A nanobody against a Lactiplantibacillus DUF2969 protein

The target is a DUF2969 domain-containing protein from Lactiplantibacillus: MARKDKAISVTLNETKVNGQPVTEVLIGKQVIGQVTQVGERFEAEMVSDNQPFAHTKSFDESLQEILSAYHLHKG

The starting binder is a nanobody of 125 residues: EVQLVESGGGVVQPGGSLRLSCAASGFTLSSYDTYWYRQAAGIERELIAYITRGGTIKYVDSVKGRFTISRDNSENTMYLQMNSLRAEDTGLYYCARLELVYNPGDNTLDVYLHWGQGTLVTVSS

The two are predicted to dock like this:
Amino acid sequence: MARKDKAISVTLNETKVNGQPVTEVLIGKQVIGQVTQVGERFEAEMVSDNQPFAHTKSFDESLQEILSAYHLHKG
Amino acid sequence: EVQLVESGGGVVQPGGSLRLSCAASGFTLSSYDTYWYRQAAGIERELIAYITRGGTIKYVDSVKGRFTISRDNSENTMYLQMNSLRAEDTGLYYCARLELVYNPGDNTLDVYLHWGQGTLVTVSS
């Protein structure tokens, strides 16, 4: 039997950088990462790294990568 | 319905090994990021390792080199191989799965974790 607990709420802010759609991922007012669509694929980036660390087939996969990486560091 | 069932815990001596299993049902394990946590008495649960749906694996420093996470998609089961066990590894071990719930209207996501009931690991001489 699984328990289900709410861990956090995030806000998504859609914008453009150099003409590319970018979705910022925020906790409160702090941007923790972003997802960029590149063609048919998506790139996940943590705000601390300024470069992609994951390349995925869907937006949801990239979002989950950011959340998992954030969760591990905030522990 | 979503279920996670941990097994494989037990009593071992320091330096010993155990392999934990997390059997998933109600969802396909490889379609989600999944996690191993542990909880010692009187302490909050701590994340110790995870595997993403894309296959990326990460560990906290305290278990790196001793613990190995893996996944068998044909059995819909995640594993944690624990080697060189120490007294401080004693605790209740859980597996968990992430769920995202989108809230239309304010463009927010609630992040949930689904937990199993845990399996007890005791490292003692």

Nothing here is measured; all structures and effects on binding are predicted. Numbering is sequential along each chain and follows no antibody scheme.

The site has two parts. An exposed strand of the target, from R3 to L12, pairs backbone to backbone with the binder's CDR3 and the adjoining W115. Beside it, a target helix presents acidic E61 and E65, polar Q64, S68 and H71, and nonpolar L63, L67 and L72 to all three CDRs and the framework. Each variant is made from the best design so far, called the parent.

The first variant carries D110->Y in CDR3, and predicted binding goes down. The aspartate forms a salt bridge with target K6 and a hydrogen bond with target S9. Tyrosine cannot supply the charge, which may matter, but the variant's pose is too uncertain to establish a cause.

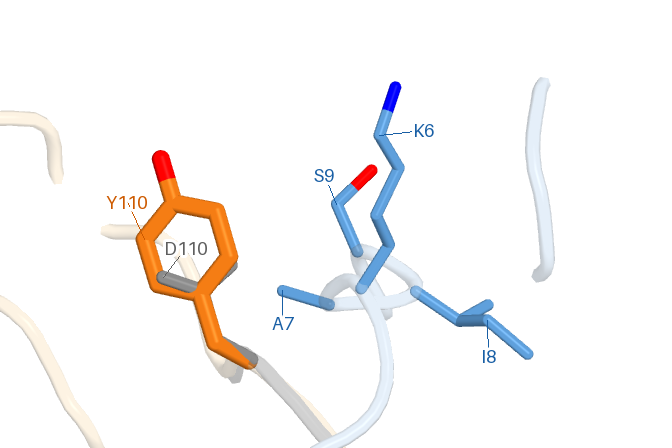
D110->Y beside target K6 and S9, with the old side chain gray, the new one orange and target residues blue. These views use one predicted model apiece and draw its polar contacts as dashes; some don't hold up in repeat predictions, and the text doesn't count them.

Applied to the same parent, L100->W/D110->W in CDR3 is predicted to be neutral. W100 covers target L63, Q64 and L67, as leucine does. W110 trades the aspartate's polar contacts for packing along target A7 to S9, and binder E99 loses its salt bridge to target K4. New packing may offset these losses, so a charge at position 110 is not always required.

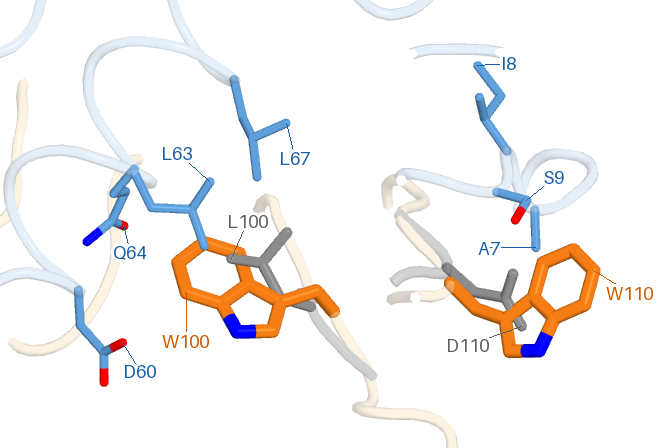
L100->W/D110->W with target A7 to S9, L63, Q64 and L67.

With G54->Q/V111->W, the binder is expected to hold the target less avidly. In CDR2, Q54 adds a hydrogen bond to target E61. In CDR3, W111 keeps the strand pairing and extends its packing to target A7 and H71, but binder D110 loses its salt bridge. The indole may be too bulky between strand and helix, although neither mutation is tested alone.

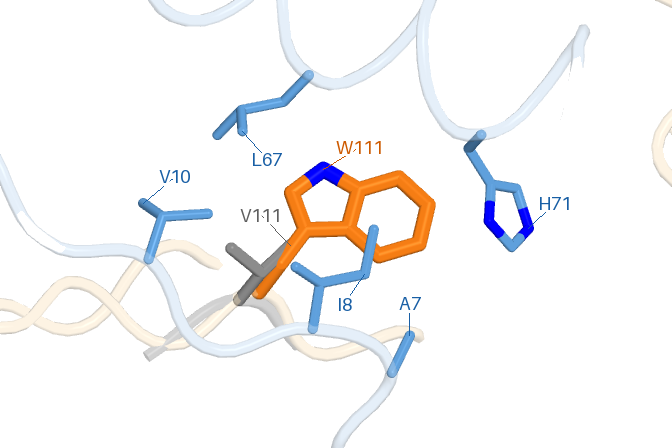
V111->W among target A7, I8, L67 and H71.

The binder bearing T56->I/L113->I is modelled to engage the target about as tightly as the parent. Its CDR2 threonine only grazes target E65, and isoleucine finds no lasting partner. In CDR3, I113 shifts its packing from target A7 to D5 while keeping the backbone hydrogen bond to D5, so little is gained or lost.

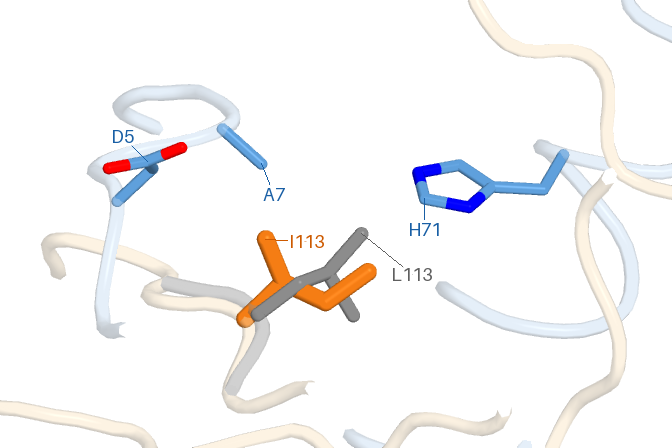
L113->I near target D5 and A7.

For N107->W/L109->N, computed binding goes down. In the parent, these CDR3 residues pair with the backbone of target L12 and V10 respectively, and the leucine also packs against V10. The variant cannot be placed reliably. A polar amide may suit that nonpolar spot poorly, but the tryptophan could equally be responsible.

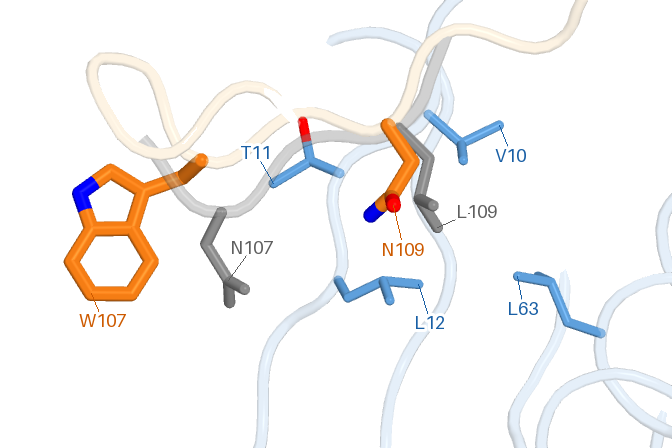
N107->W/L109->N with target V10, T11 and L12.

R53->K in CDR2 is predicted to be neutral for binding. Arginine rests against target E61, and lysine keeps that contact while forming a salt bridge. Both place a positive charge beside the acidic part of the helix, which probably makes them interchangeable.

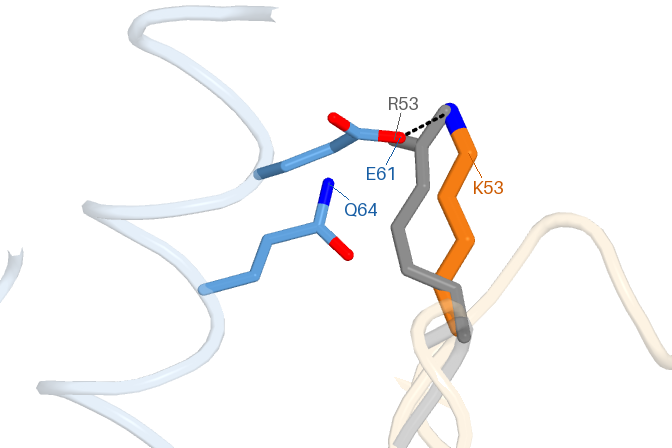
R53->K beside target E61 and Q64.

With G54->L, the binder is expected to bind much as before. Glycine scarcely reaches target E65, whereas leucine lies against target T56 and E65. These polar neighbours probably offer little reward for a hydrocarbon side chain.

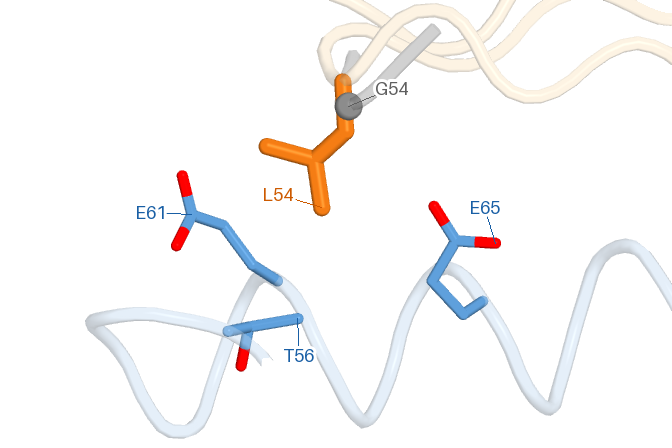
G54->L near target T56, E61 and E65.

The variant bearing G54->M/L98->V also matches the parent in predicted affinity. M54 reaches target T56 and E61, but the shorter V98 in CDR3 withdraws from target Q64. Binder T56 gains a hydrogen bond to target E65, while binder Y37 loses one to target H71. Gains and losses may cancel, and the starting design remains the parent.

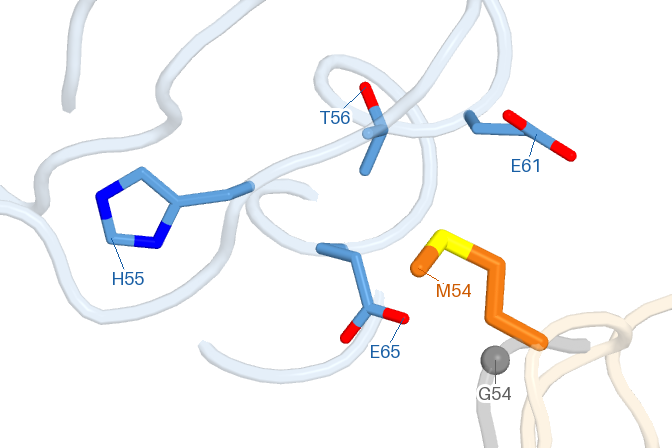
G54->M near target T56 and E61.

For D33->F in CDR1, predicted binding goes up. Aspartate touches target Q64 and hydrogen bonds to S68; phenylalanine gives up that bond and spreads across target E61, Q64 and E65. The likely benefit is twofold: a negative charge leaves an acidic neighbourhood, and a flat ring covers the methylene groups of these long side chains. F33 is carried forward.

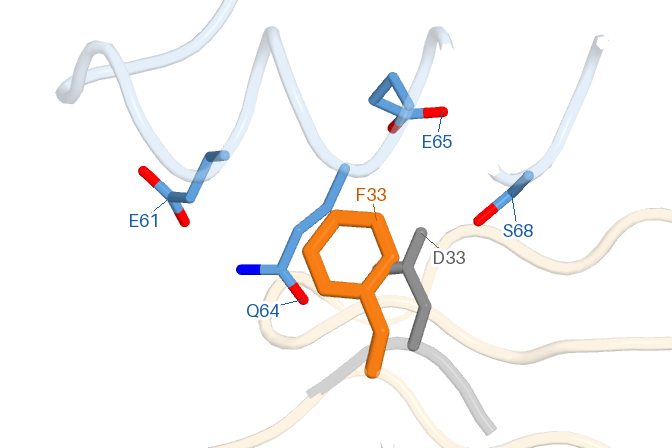
D33->F against target E61, Q64, E65 and S68.

Applied to this new parent, F33->L is predicted to be detrimental. Leucine retains only the contact with target Q64, and binder L100 loses its own contact with that residue. Hydrophobicity alone seems insufficient without the reach of the ring.

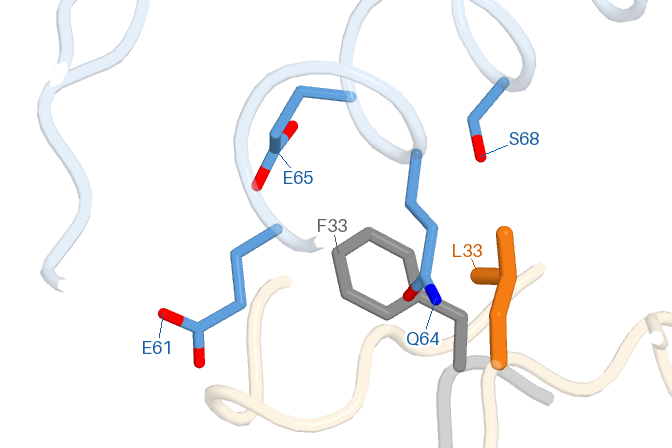
F33->L with target E61, Q64 and E65.

With F33->T, the binder is expected to hold the target about as avidly as before. Threonine lacks the ring's broad packing but hydrogen bonds to target Q64. Binder Y35, Y37 and Y50 also gain contacts with target S68, H71 and A69 respectively. A small, uncharged polar residue thus appears to compensate in a way leucine cannot. The parent keeps F33.

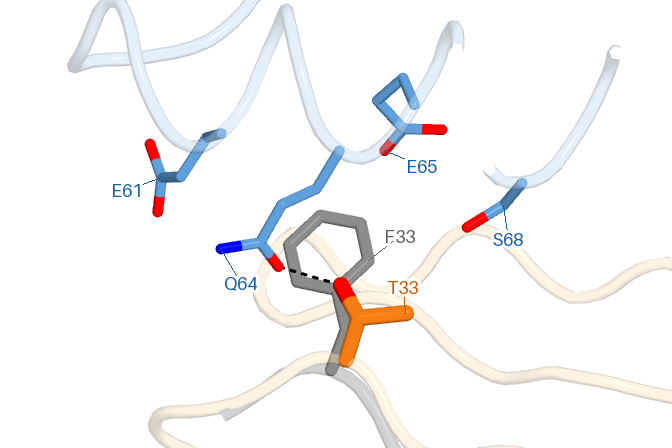
F33->T beside target Q64 and S68.

The binder bearing F33->Y/Y35->F is modelled to engage the target less tightly than the parent. This pair moves a hydroxyl from one CDR1 ring to another. Y33 hydrogen bonds to target E65 and the backbone of E61, while F35 loses the bond to target S68 and hardly meets it. That loss may outweigh the new bonds, though burying a hydroxyl at position 33 could carry its own cost.

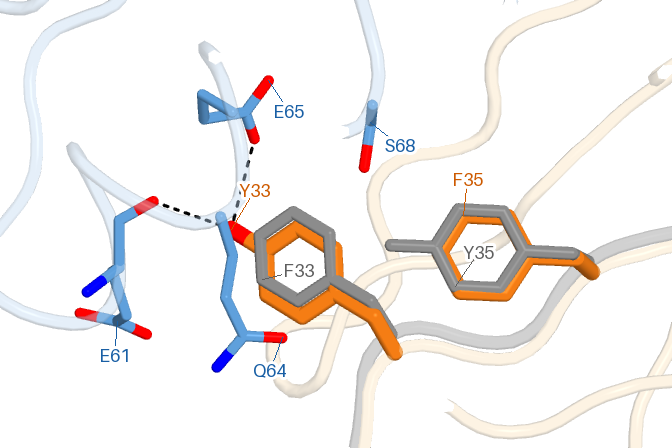
F33->Y/Y35->F along target E61, Q64, E65 and S68.

For V111->P, computed binding falls. Valine pairs with the backbone of target A7 and I8 and packs between I8 and L67. Proline, which has no amide hydrogen to donate, loses the bond to I8 as well as the contact with L67. Interrupting the middle of the strand pairing is the likely cost.

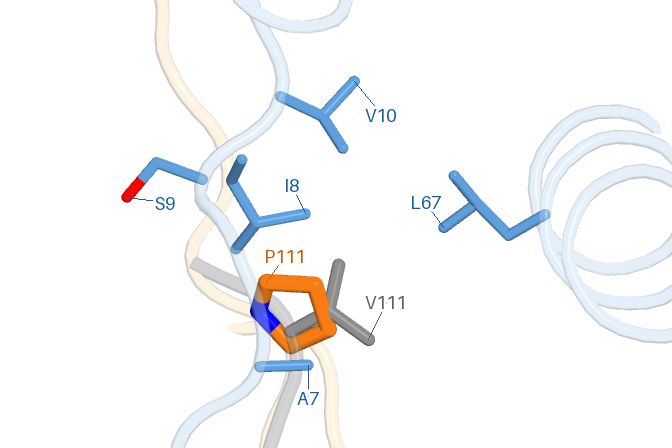
V111->P with target A7, I8 and L67.

Applied earlier in CDR3, N107->P is predicted to be beneficial. In the parent, asparagine hydrogen bonds to the backbone of target L12. Proline bonds to L12 through its own backbone, where its carbonyl can serve as acceptor, and packs against target T11. Binder L100 and Y102 gain contacts with target D60, and binder L109 with target L12. The rigid ring may settle the loop in a suitable shape, and P107 is carried forward.

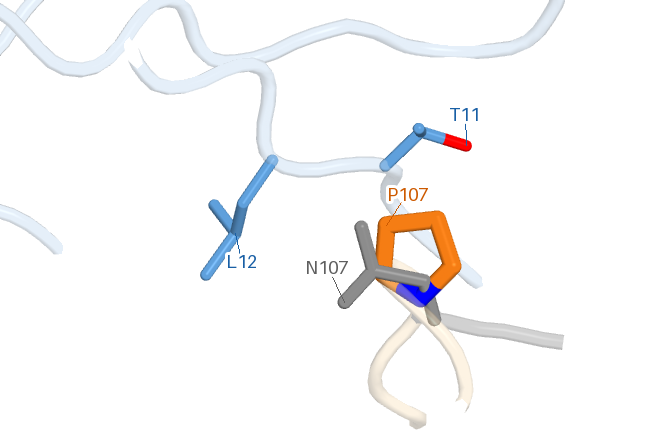
N107->P beside target T11 and L12.

With L113->Y, the binder is expected to bind much as the parent does. Tyrosine reproduces the leucine's backbone bond to target D5 and its packing on A7. The larger ring finds no new partner, and contacts from binder Q3 to target M1 and binder V111 to target L67 lapse. The parent is unchanged.

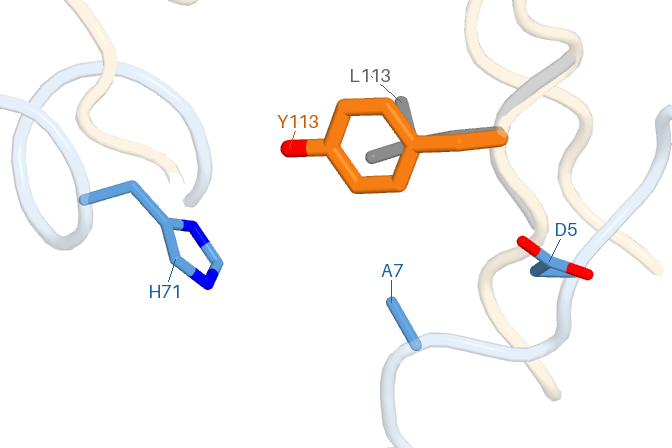
L113->Y near target D5, A7 and H71.

The binder bearing K58->R/L113->Y is predicted to engage the target more tightly than the parent. In CDR2, lysine only brushes target L72, whereas arginine packs against target F53, hydrogen bonds to its backbone and forms a salt bridge with target E65. Y113 makes the same contacts as before. Since it is neutral alone, the gain probably comes from arginine, whose broad guanidinium group can serve several partners. Both mutations are kept.

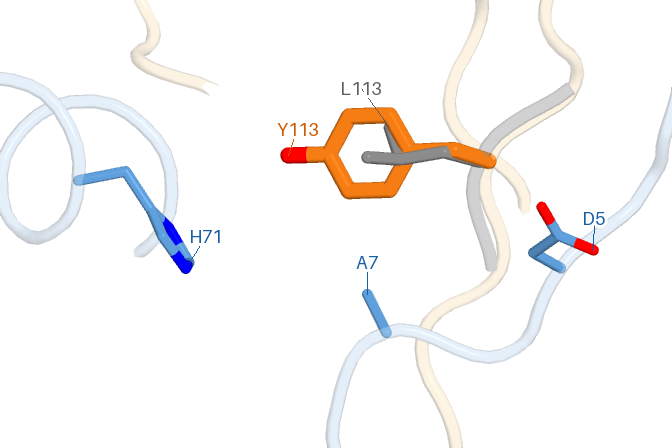
L113->Y, from the paired variant, with target D5, A7 and H71.

For D106->E/T108->S in CDR3, predicted binding stays about level. Neither acid at position 106 holds a contact with the target, and serine, like threonine, only skims target V10 and T11. Binder L109 gains a contact with target L63 without evident benefit, and the variant is set aside.

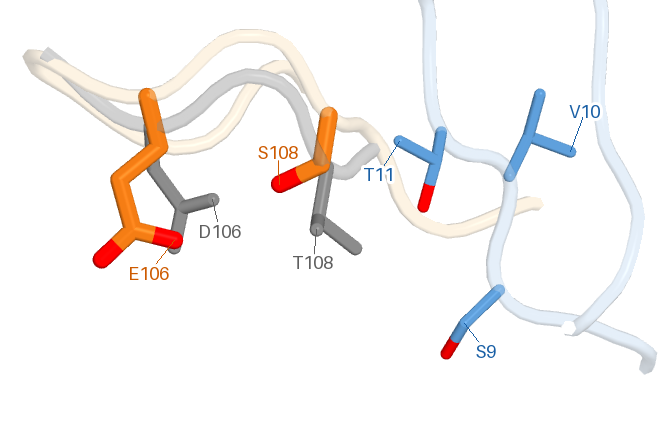
D106->E/T108->S near target S9, V10 and T11.

Applied to the same parent, L98->M/D106->E is predicted to be beneficial. Leucine touches only target Q64, while the longer, flexible methionine also reaches target L67, the nonpolar residue that binder V111 no longer covers. E106 again has no stable partner, so methionine is the likelier source of the gain, although it is not tested alone. Both mutations are kept.

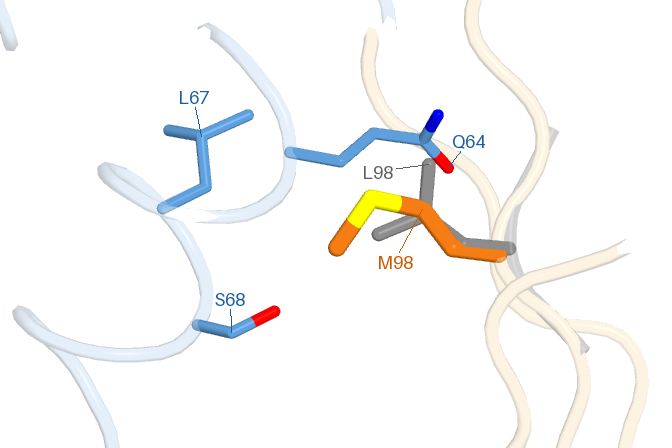
L98->M against target Q64 and L67.

The best design combines D33->F/K58->R/L98->M/D106->E/N107->P/L113->Y. Its interface is modelled with confidence, and it is predicted to bind far better than the starting nanobody.

Its sequence is: EVQLVESGGGVVQPGGSLRLSCAASGFTLSSYFTYWYRQAAGIERELIAYITRGGTIRYVDSVKGRFTISRDNSENTMYLQMNSLRAEDTGLYYCARMELVYNPGEPTLDVYYHWGQGTLVTVSS

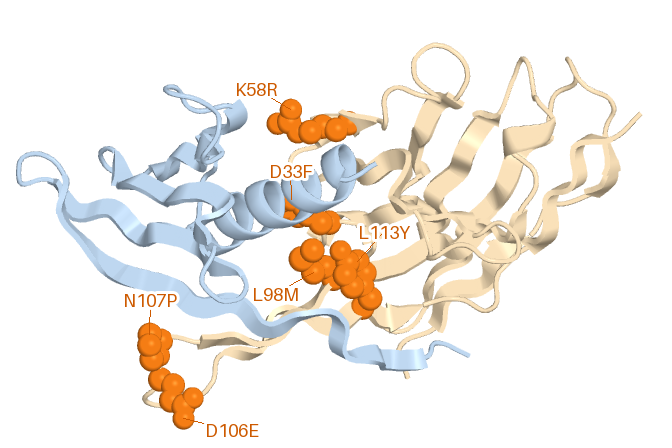
The final complex, with the target pale blue, the binder pale orange and side chains that differ from the start as orange spheres.

Along the target strand, the predictions favor unbroken backbone pairing through binder positions 107, 109, 111, 113 and 115. Proline suits position 107, but should be avoided at 111, where valine fares best among the residues tried. Position 109 retains a nonpolar leucine against target V10, and 113 accepts aliphatic or aromatic side chains. Binder E99 and D110 complement target K4 and K6. Tyrosine at 110 is disfavored, although tryptophan is tolerated alongside W100.

Along the helix, the predictions favor phenylalanine or threonine at binder position 33 over aspartate or leucine, and probably a retained hydroxyl on Y35 for target S68. They also favor positive side chains facing target E61 and E65, with either lysine or arginine at binder position 53 and arginine at 58. A flexible nonpolar residue at 98 that reaches target L67 appears useful. Added bulk at binder position 54 brings no predicted gain in any variant tried, so a new contact is not in itself a reason to keep a mutation.